Redesigning a minibinder against Cmr5

The target was the CRISPR type III-B/RAMP module-associated protein Cmr5, from Sulfolobales.

Target sequence: MQIEAKKVAALYARWLRLPEDALFHGGRGPVMKIYDALKSAKNKDDIKSILDLSKYEMEKQTLNDLTRLVNEILNRIQNMNDSDAVAFTLEVFRYFQIALATKIEDIKKGYWA

Starting binder sequence: MESELERRRRALYREARRAYAEVRRRLREDPGEISYKSAADLLRELIDILARGGISEERFRRAEEVFELLRAFVLD

Co-folded model of the target and the binder:
């Protein structure tokens, strides 16, 4: 669970900068709001509600970037119970923020978070 | 004369295509495996990014980083 969340977070943190010249800036606000809300999630319905990105104001590029991460999370939690889904989703968002600032060599070696 | 960056782009493109073929092969044997579905989607986009010449050095390095993670996390 935790190892898989770290992998998802790392892939998508590095992925979000590939297709465009823009760096992932200014997205910290929406990501922090989502993370804070997830701390109170109890079940998968809460997760789906919190991860409905249409509820948050953000730049189009940030929305595009986060949509990929959210879709990956939702696909993976389909087969989890509520407790595991909440834990996984929280850990993905926690690791995502850390991975954005972590060198790839450290990620590959496990020297992070 | 072809630049070193363009040579490296084409090499990574070929590696990404080989990895994509391998992931598609694994997915046929295990259709429900989410990691293979995700890897196939990401590799397809990575291939599209690498298909054209003129990629910036910065964008190429980011593509290289993502490919390294995909290999380490999904294929190995």
């Amino acid at each position: 669970m935790q190892i898989e969340a770290k992998k998802v977070a790392a892939l998508y943190a590095r992925w979000l900068r590939l297709p465009e010249d823009a760096l992932f800036h200014g997205g910290r606000g929406p990501v922090m709001k989502i993370y804070d809300a997830l701390k109170s999630a109890k079940n998968k319905d809460d997760i789906k509600s919190i991860l409905d990105l249409s509820k948050y104001e953000m730049e189009k590029q940030t929305l595009n970037d986060l949509t990929r991460l959210v879709n990956e999370i939702l696909n993976r939690i389909q087969n989890m119970n509520d407790s595991d889904a909440v834990a996984f989703t929280l850990e993905v968002f926690r690791y995502f923020q850390i991975a954005l600032a972590t060198k790839i060599e450290d990620i590959k070696k496990g020297y992070w978070a | 004369m072809e630049s070193e960056l363009e040579r490296r782009r084409r090499a990574l493109y070929r590696e990404a295509r080989r990895a994509y073929a391998e992931v598609r092969r694994r997915l046929r044997e295990d259709p429900g495996e989410i990691s293979y579905k995700s890897a196939a989607d990401l590799l397809r986009e990575l291939i599209d990014i690498l298909a054209r010449g003129g990629i910036s050095e910065e964008r190429f390095r980011r593509a290289e980083e993502v490919f390294e993670l995909l290999r380490a996390f999904v294929l190995d």

All structures and binding outcomes described here came from computation, and none were measured.

The first mutant combined E65L and L69Y in the binder's third helix. The starting design could not be placed reliably on the target, so neither Glu65 nor Leu69 had known partners. Predicted binding with these replacements worsened. The mutant could not be placed either, leaving no contacts to explain the drop, and the starting sequence remained the working design.

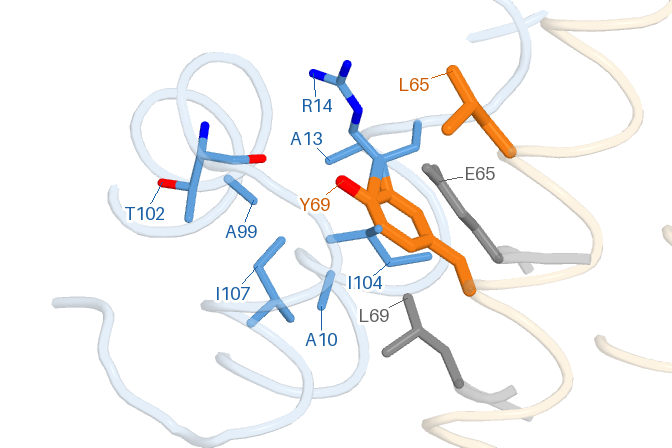
E65L and L69Y near target Ala10, Arg14, Ile104 and Ile107, with old side chains in gray, new ones in orange and target residues in blue. Here and below, any dashes link polar atoms that lie close in one sampled model; the text follows the consensus of the predictions, so the two can differ.

Next came I49E in the second helix and V66L in the third, again at positions with no known partners. Given these replacements, the mutant was expected to far surpass the working design in binding the target. A defined complex appeared, in which binder Glu49 lay against target Trp15 and formed a salt bridge with Arg17, while binder Leu66 packed against target Leu11 and Trp15. A charge to answer the arginine and a longer side chain to cover the hydrophobic patch both made chemical sense, though their shares of the gain could not be separated. This became the working design.

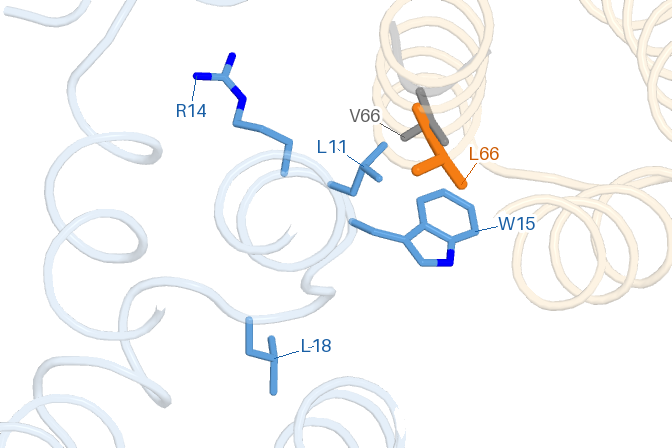
V66L beside target Leu11, Arg14 and Trp15.

L46T and L69F changed two binder leucines. Leu46 had rested on target Trp15, and Leu69 had sat among target Ala10, Leu11, Arg14, Ile104 and Ile107. Benchmarked against the working design, the mutant ranked far lower for predicted binding. It had no dependable placement on the target. Threonine may have been too short and polar to cover the tryptophan, or a rigid ring may have fitted poorly in the space around position 69.

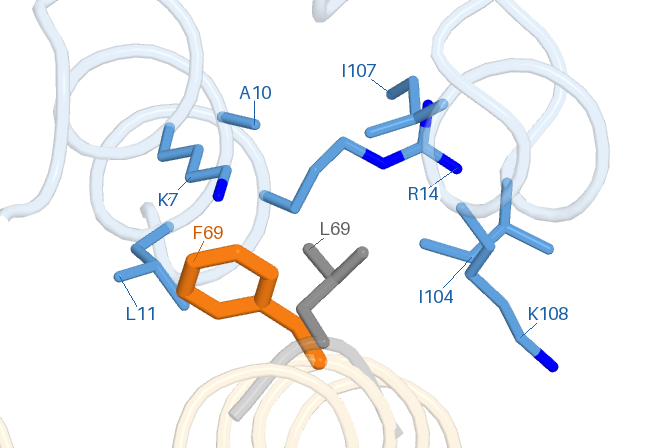
L69F, overlaid on the earlier design's pose, among target Ala10, Leu11, Arg14, Ile104 and Ile107.

I34K put a lysine in the second helix, where the isoleucine had packed against target Arg76. Against the working design, this mutant lost heavily on predicted affinity. Lys34 only grazed target Asn75 and Arg76, and the interface shifted elsewhere. Binder Glu49 lost its salt bridge, Arg62 left target Trp15 and Leu69 left target Leu11. A new hydrogen bond from binder Arg62 to the backbone of target Ala13, and new packing of binder Glu65 on target Arg14, did not compensate. Swapping a hydrophobic contact for a positive charge beside an arginine was the likely problem.

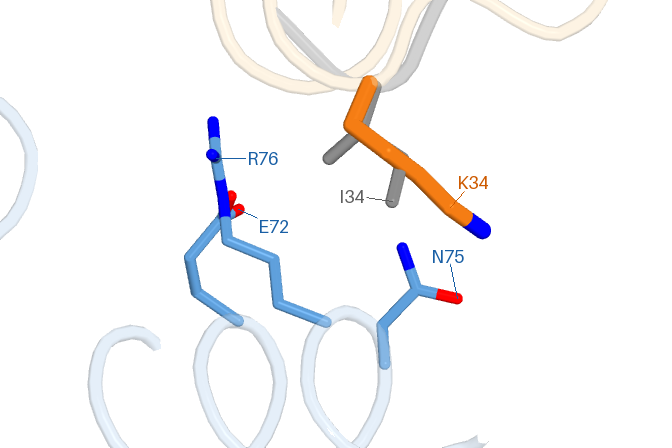
I34K next to target Glu72, Asn75 and Arg76.

L46E and E49T altered two binder residues that lay against target Trp15, with Glu49 also pairing with target Arg17. Modelled binding with this pair worsened sharply, and the complex became uncertain. The mutant had put a charge in place of a hydrophobic contact and removed a salt bridge, either of which could have been responsible.

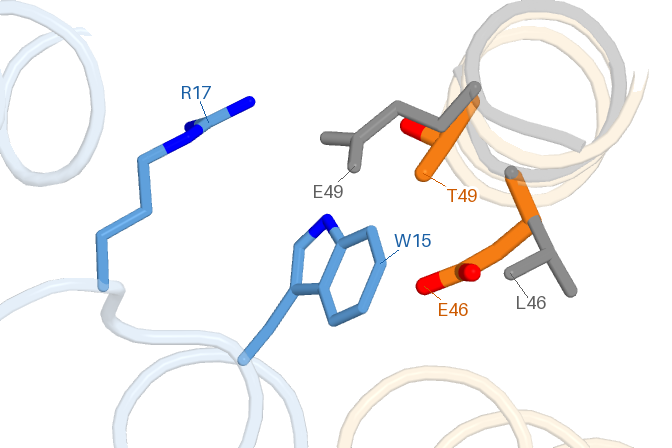
L46E and E49T, overlaid on the earlier design's pose, near target Trp15 and Arg17.

E65S shortened a third-helix glutamate that had formed a salt bridge with target Arg14 and leaned on target Ile104. Given this replacement, the mutant was expected to fall far short of the working design in binding. No reliable arrangement of the two proteins emerged. Because the replacement came alone, it showed that Glu65 mattered to the prediction, probably because it offered both a negative charge and the length to reach its partners.

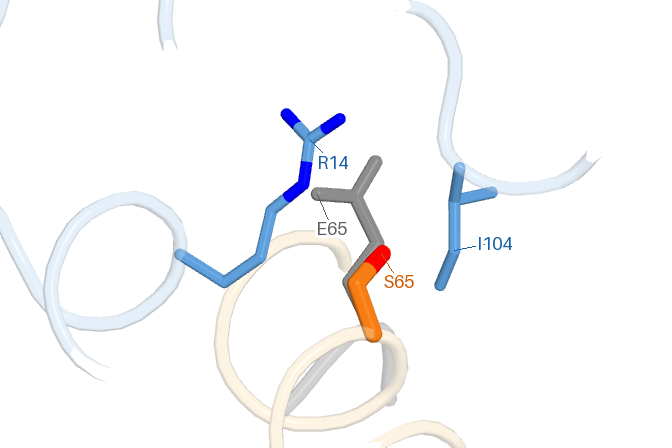
E65S beside target Arg14 and Ile104.

L42E and E49D both fell in the second helix. Leu42 had packed against target Leu11 and Tyr12, while Glu49 had touched target Trp15 and Arg17. Compared with the working design, the mutant ranked much lower for computed binding, and its position on the target was unresolved. Burying a carboxylate against hydrophobic residues is usually costly, which made L42E a plausible cause. Aspartate kept the charge at position 49 but, being a carbon shorter, may also have lacked the reach.

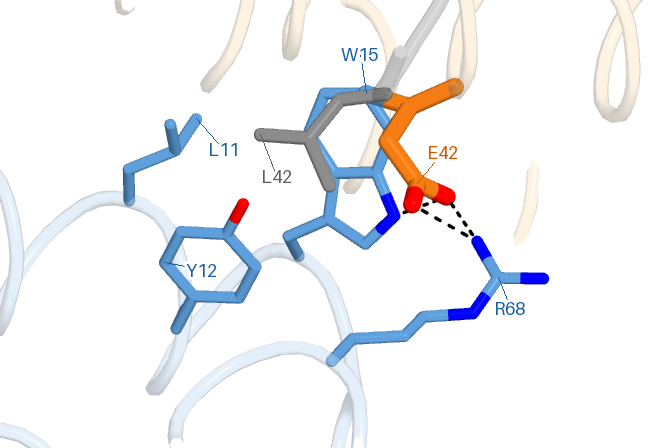
L42E near target Leu11, Tyr12, Trp15 and Arg68.

S35A and E45R replaced two polar residues of the same helix. Ser35 had hydrogen-bonded to the backbone of target Met1 and Ile3 and packed against Ile3. Glu45 had made a hydrogen bond to target Trp15 and lain along target Arg68 in a salt bridge. The mutant lost to the working design on predicted affinity by a wide margin, and no trustworthy complex formed in the model. Alanine has no side-chain group for hydrogen bonding, and the charge reversal at position 45 would have set two arginines face to face. Either or both may have mattered.

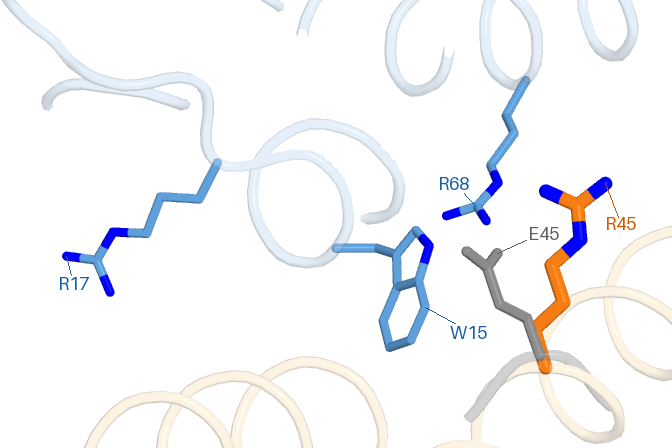
E45R near target Trp15, Arg17 and Arg68.

S35N offered a different residue at the binder's contact with the target's N-terminus, and it came with L70D, which replaced a third-helix leucine resting on target Leu11. Predicted binding with these replacements worsened greatly, and the mutant could not be positioned with confidence. A charged aspartate against a leucine was the more obvious mismatch, but the effect of the asparagine remained unknown.

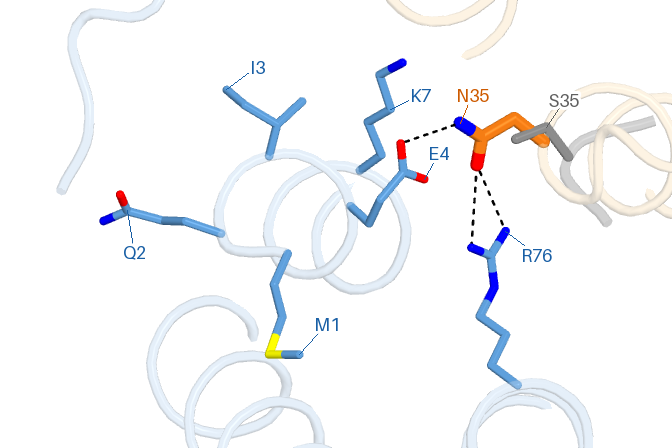
S35N near target Met1, Gln2, Ile3 and Arg76.

A72L enlarged a third-helix alanine that had touched target Lys108. Given this replacement, the mutant was expected to surpass the working design in binding. Leu72 packed against the same lysine, and may have covered more of its hydrocarbon stem than a methyl group could. The contacts explained the gain only partly, since binder Arg62 and Ala63 stopped packing on target Trp15, and binder Leu69 on target Leu11. A72L joined I49E and V66L in the working design.

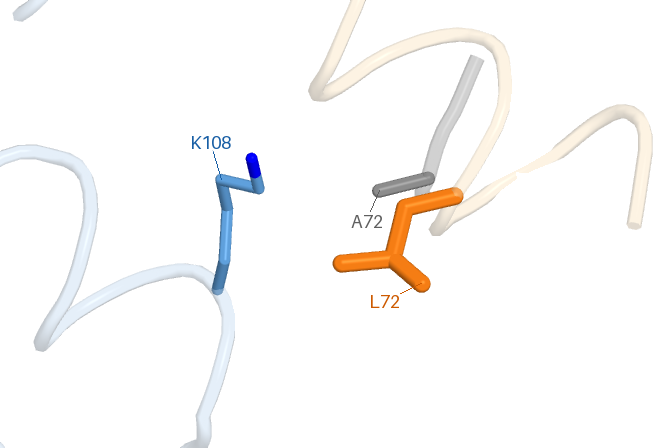
A72L beside target Lys108.

F73W enlarged the next binder residue, whose ring had sat against target Lys7, Ala10 and Leu11. Benchmarked against the working design, the mutant ranked far lower for predicted binding. Trp73 kept all three partners and added target Ile107, so the contacts alone did not account for the loss. The bulkier indole may have fitted the site less comfortably, a reminder that touching more of the target need not help.

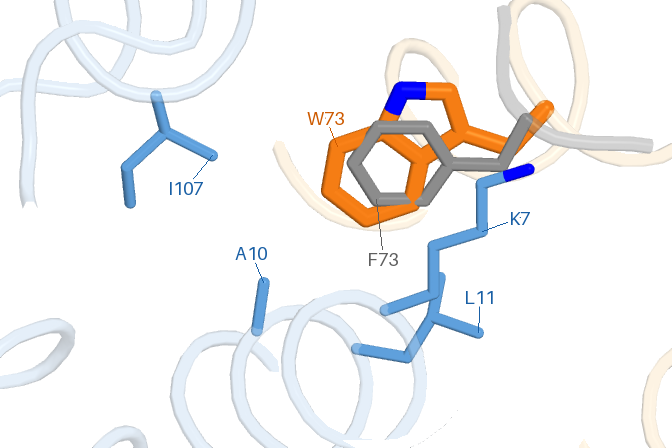
F73W among target Lys7, Ala10, Leu11 and Ile107.

R59W and A63S lay earlier in the third helix. Arg59 had hydrogen-bonded to the backbone of target Trp15 and packed against Trp15 and Arg17, despite sharing the latter's charge. Ala63 had only brushed Trp15. Against the working design, the mutant lost badly on modelled affinity. Trp59 touched only target Arg17, and Ser63 had no lasting partner. Binder Arg62 gained packing on target Arg17, but binder Glu45 lost its hydrogen bond to target Trp15, and binder Leu46 and Glu49 no longer packed on it. This loosening around the target's tryptophan probably drove the decline, though neither replacement could be singled out.

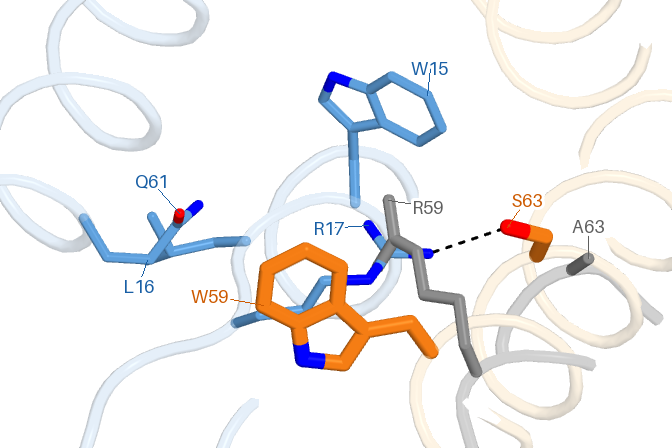
R59W and A63S near target Trp15, Leu16 and Arg17.

I34V trimmed the binder residue lying on target Arg76, while R59Q neutralized the one that contacted target Trp15 and Arg17. Computed binding with the two worsened markedly. Val34 still packed on Arg76, but Gln59 made no steady contact, and binder Arg62 lost a hydrogen bond to the backbone of target Arg14. That pointed tentatively to position 59, where the arginine's reach and backbone hydrogen bond seemed to be worth more than relief from the nearby like charge.

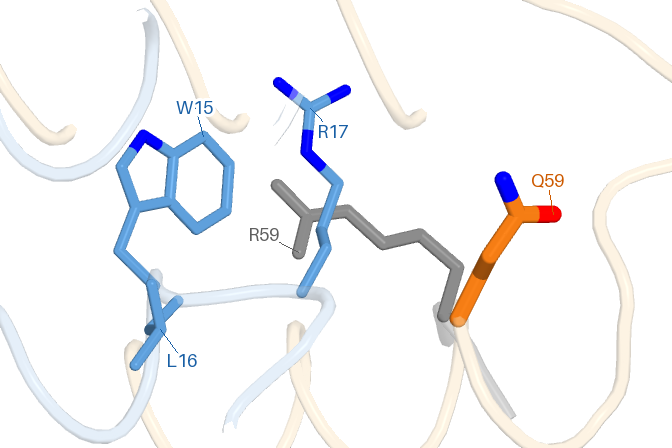
R59Q near target Trp15, Leu16 and Arg17.

L70F and F73V redistributed bulk along the third helix. Leu70 had touched target Leu11, and Phe73 had touched target Lys7, Ala10 and Leu11. Given these replacements, the mutant was expected to bind far more weakly than the working design, and it had no well-defined place on the target. Both new residues were hydrophobic, so shape was the likely issue, with possible crowding at position 70 or a gap at 73.

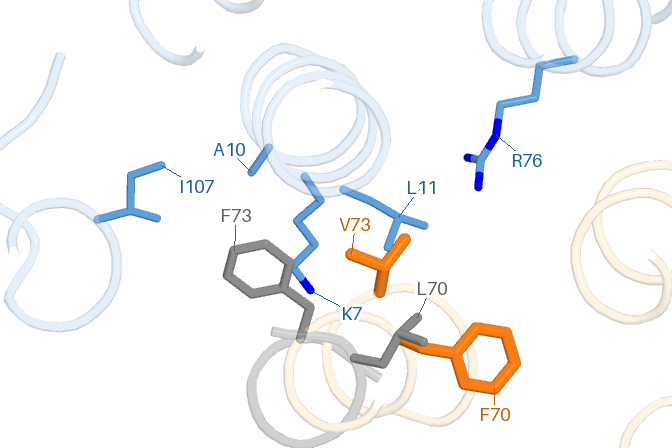
L70F and F73V near target Lys7, Ala10, Leu11 and Ile107.

I34L changed the branching of the binder side chain on target Arg76, and L70D again replaced the leucine on target Leu11. Set beside the working design, the mutant ranked far lower for predicted binding and gave no credible complex. Both mutants containing Asp70 had now behaved this way, which suggested that a charge was unwelcome there, although it was never tested alone.

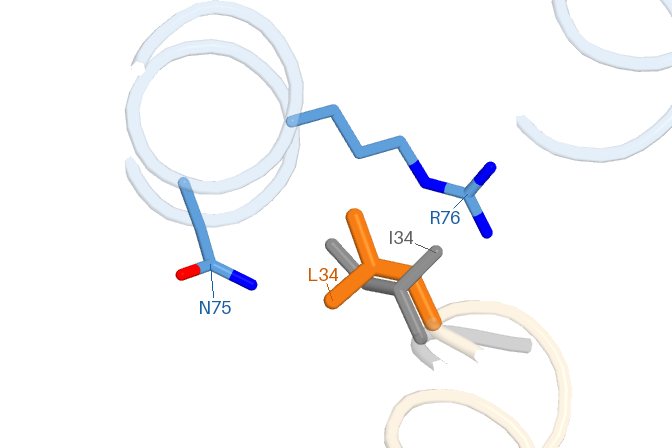
I34L beside target Asn75 and Arg76.

S35D and S38T changed two serines in the second helix. In the current working design, Ser35 only skimmed target Glu4 and Arg76, while Ser38 hydrogen-bonded to target Glu72 and Arg76. Against that design, the mutant won on predicted affinity. Asp35 formed a salt bridge with target Arg76, hydrogen-bonded to the backbone of target Ile3, and packed against Gln2 and Ile3. Thr38 kept both of the serine's hydrogen bonds and added packing on target Glu72. The charge that alanine and asparagine had lacked at position 35 may have helped, as may threonine's extra methyl group, and both replacements were kept.

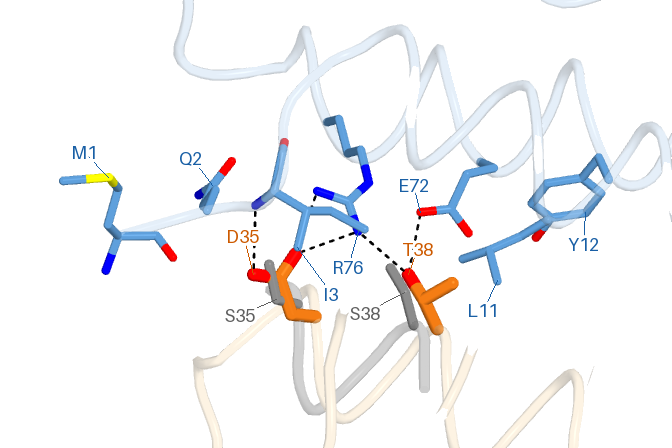
S35D and S38T near target Gln2, Ile3, Glu72 and Arg76.

That mutant was the best design overall. It carried S35D, S38T, I49E, V66L and A72L, had a confidently modelled interface, and was predicted to bind far better than the starting design.

Final binder sequence: MESELERRRRALYREARRAYAEVRRRLREDPGEIDYKTAADLLRELIDELARGGISEERFRRAEELFELLRLFVLD

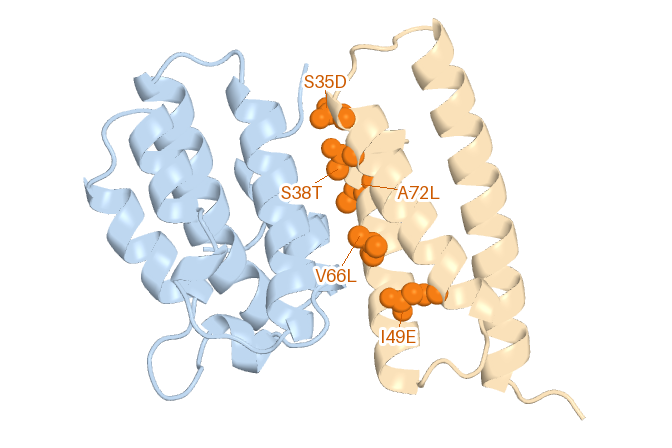
The final complex, with the target in pale blue, the binder in pale orange and the side chains that differ from the start as orange spheres.

Taken together, the predictions favored a closely fitted hydrophobic center supplied by the binder's second and third helices. Binder leucines at 42, 46, 66 and 70 covered target Leu11, Tyr12 and Trp15, and binder Leu69 met target Ala10, Ile104 and Ile107. Binder Phe73 lay on target Lys7 and Leu11, with Ile34 on target Arg76 and Leu72 on target Lys108.

Around that center, the predictions favored acidic binder residues facing the target's positive charges: Asp35 with Arg76, Glu45 with Arg68, Glu49 with Arg17, Glu65 with Arg14 and the unvaried Glu68 with Lys108. Binder Thr38 supplied a hydroxyl for target Glu72 and Arg76, and binder Arg59 and Arg62 hydrogen-bonded to the target backbone between Ala13 and Leu16.

The clearest things to avoid, each tested alone, were lysine at binder position 34, serine at 65 and tryptophan at 73. Paired replacements argued more tentatively against polar or charged residues at 42, 46 and 70, aromatic rings at 69 and 70, a small residue at 73, a positive charge at 45, a shorter side chain at 49 and giving up the arginine at 59.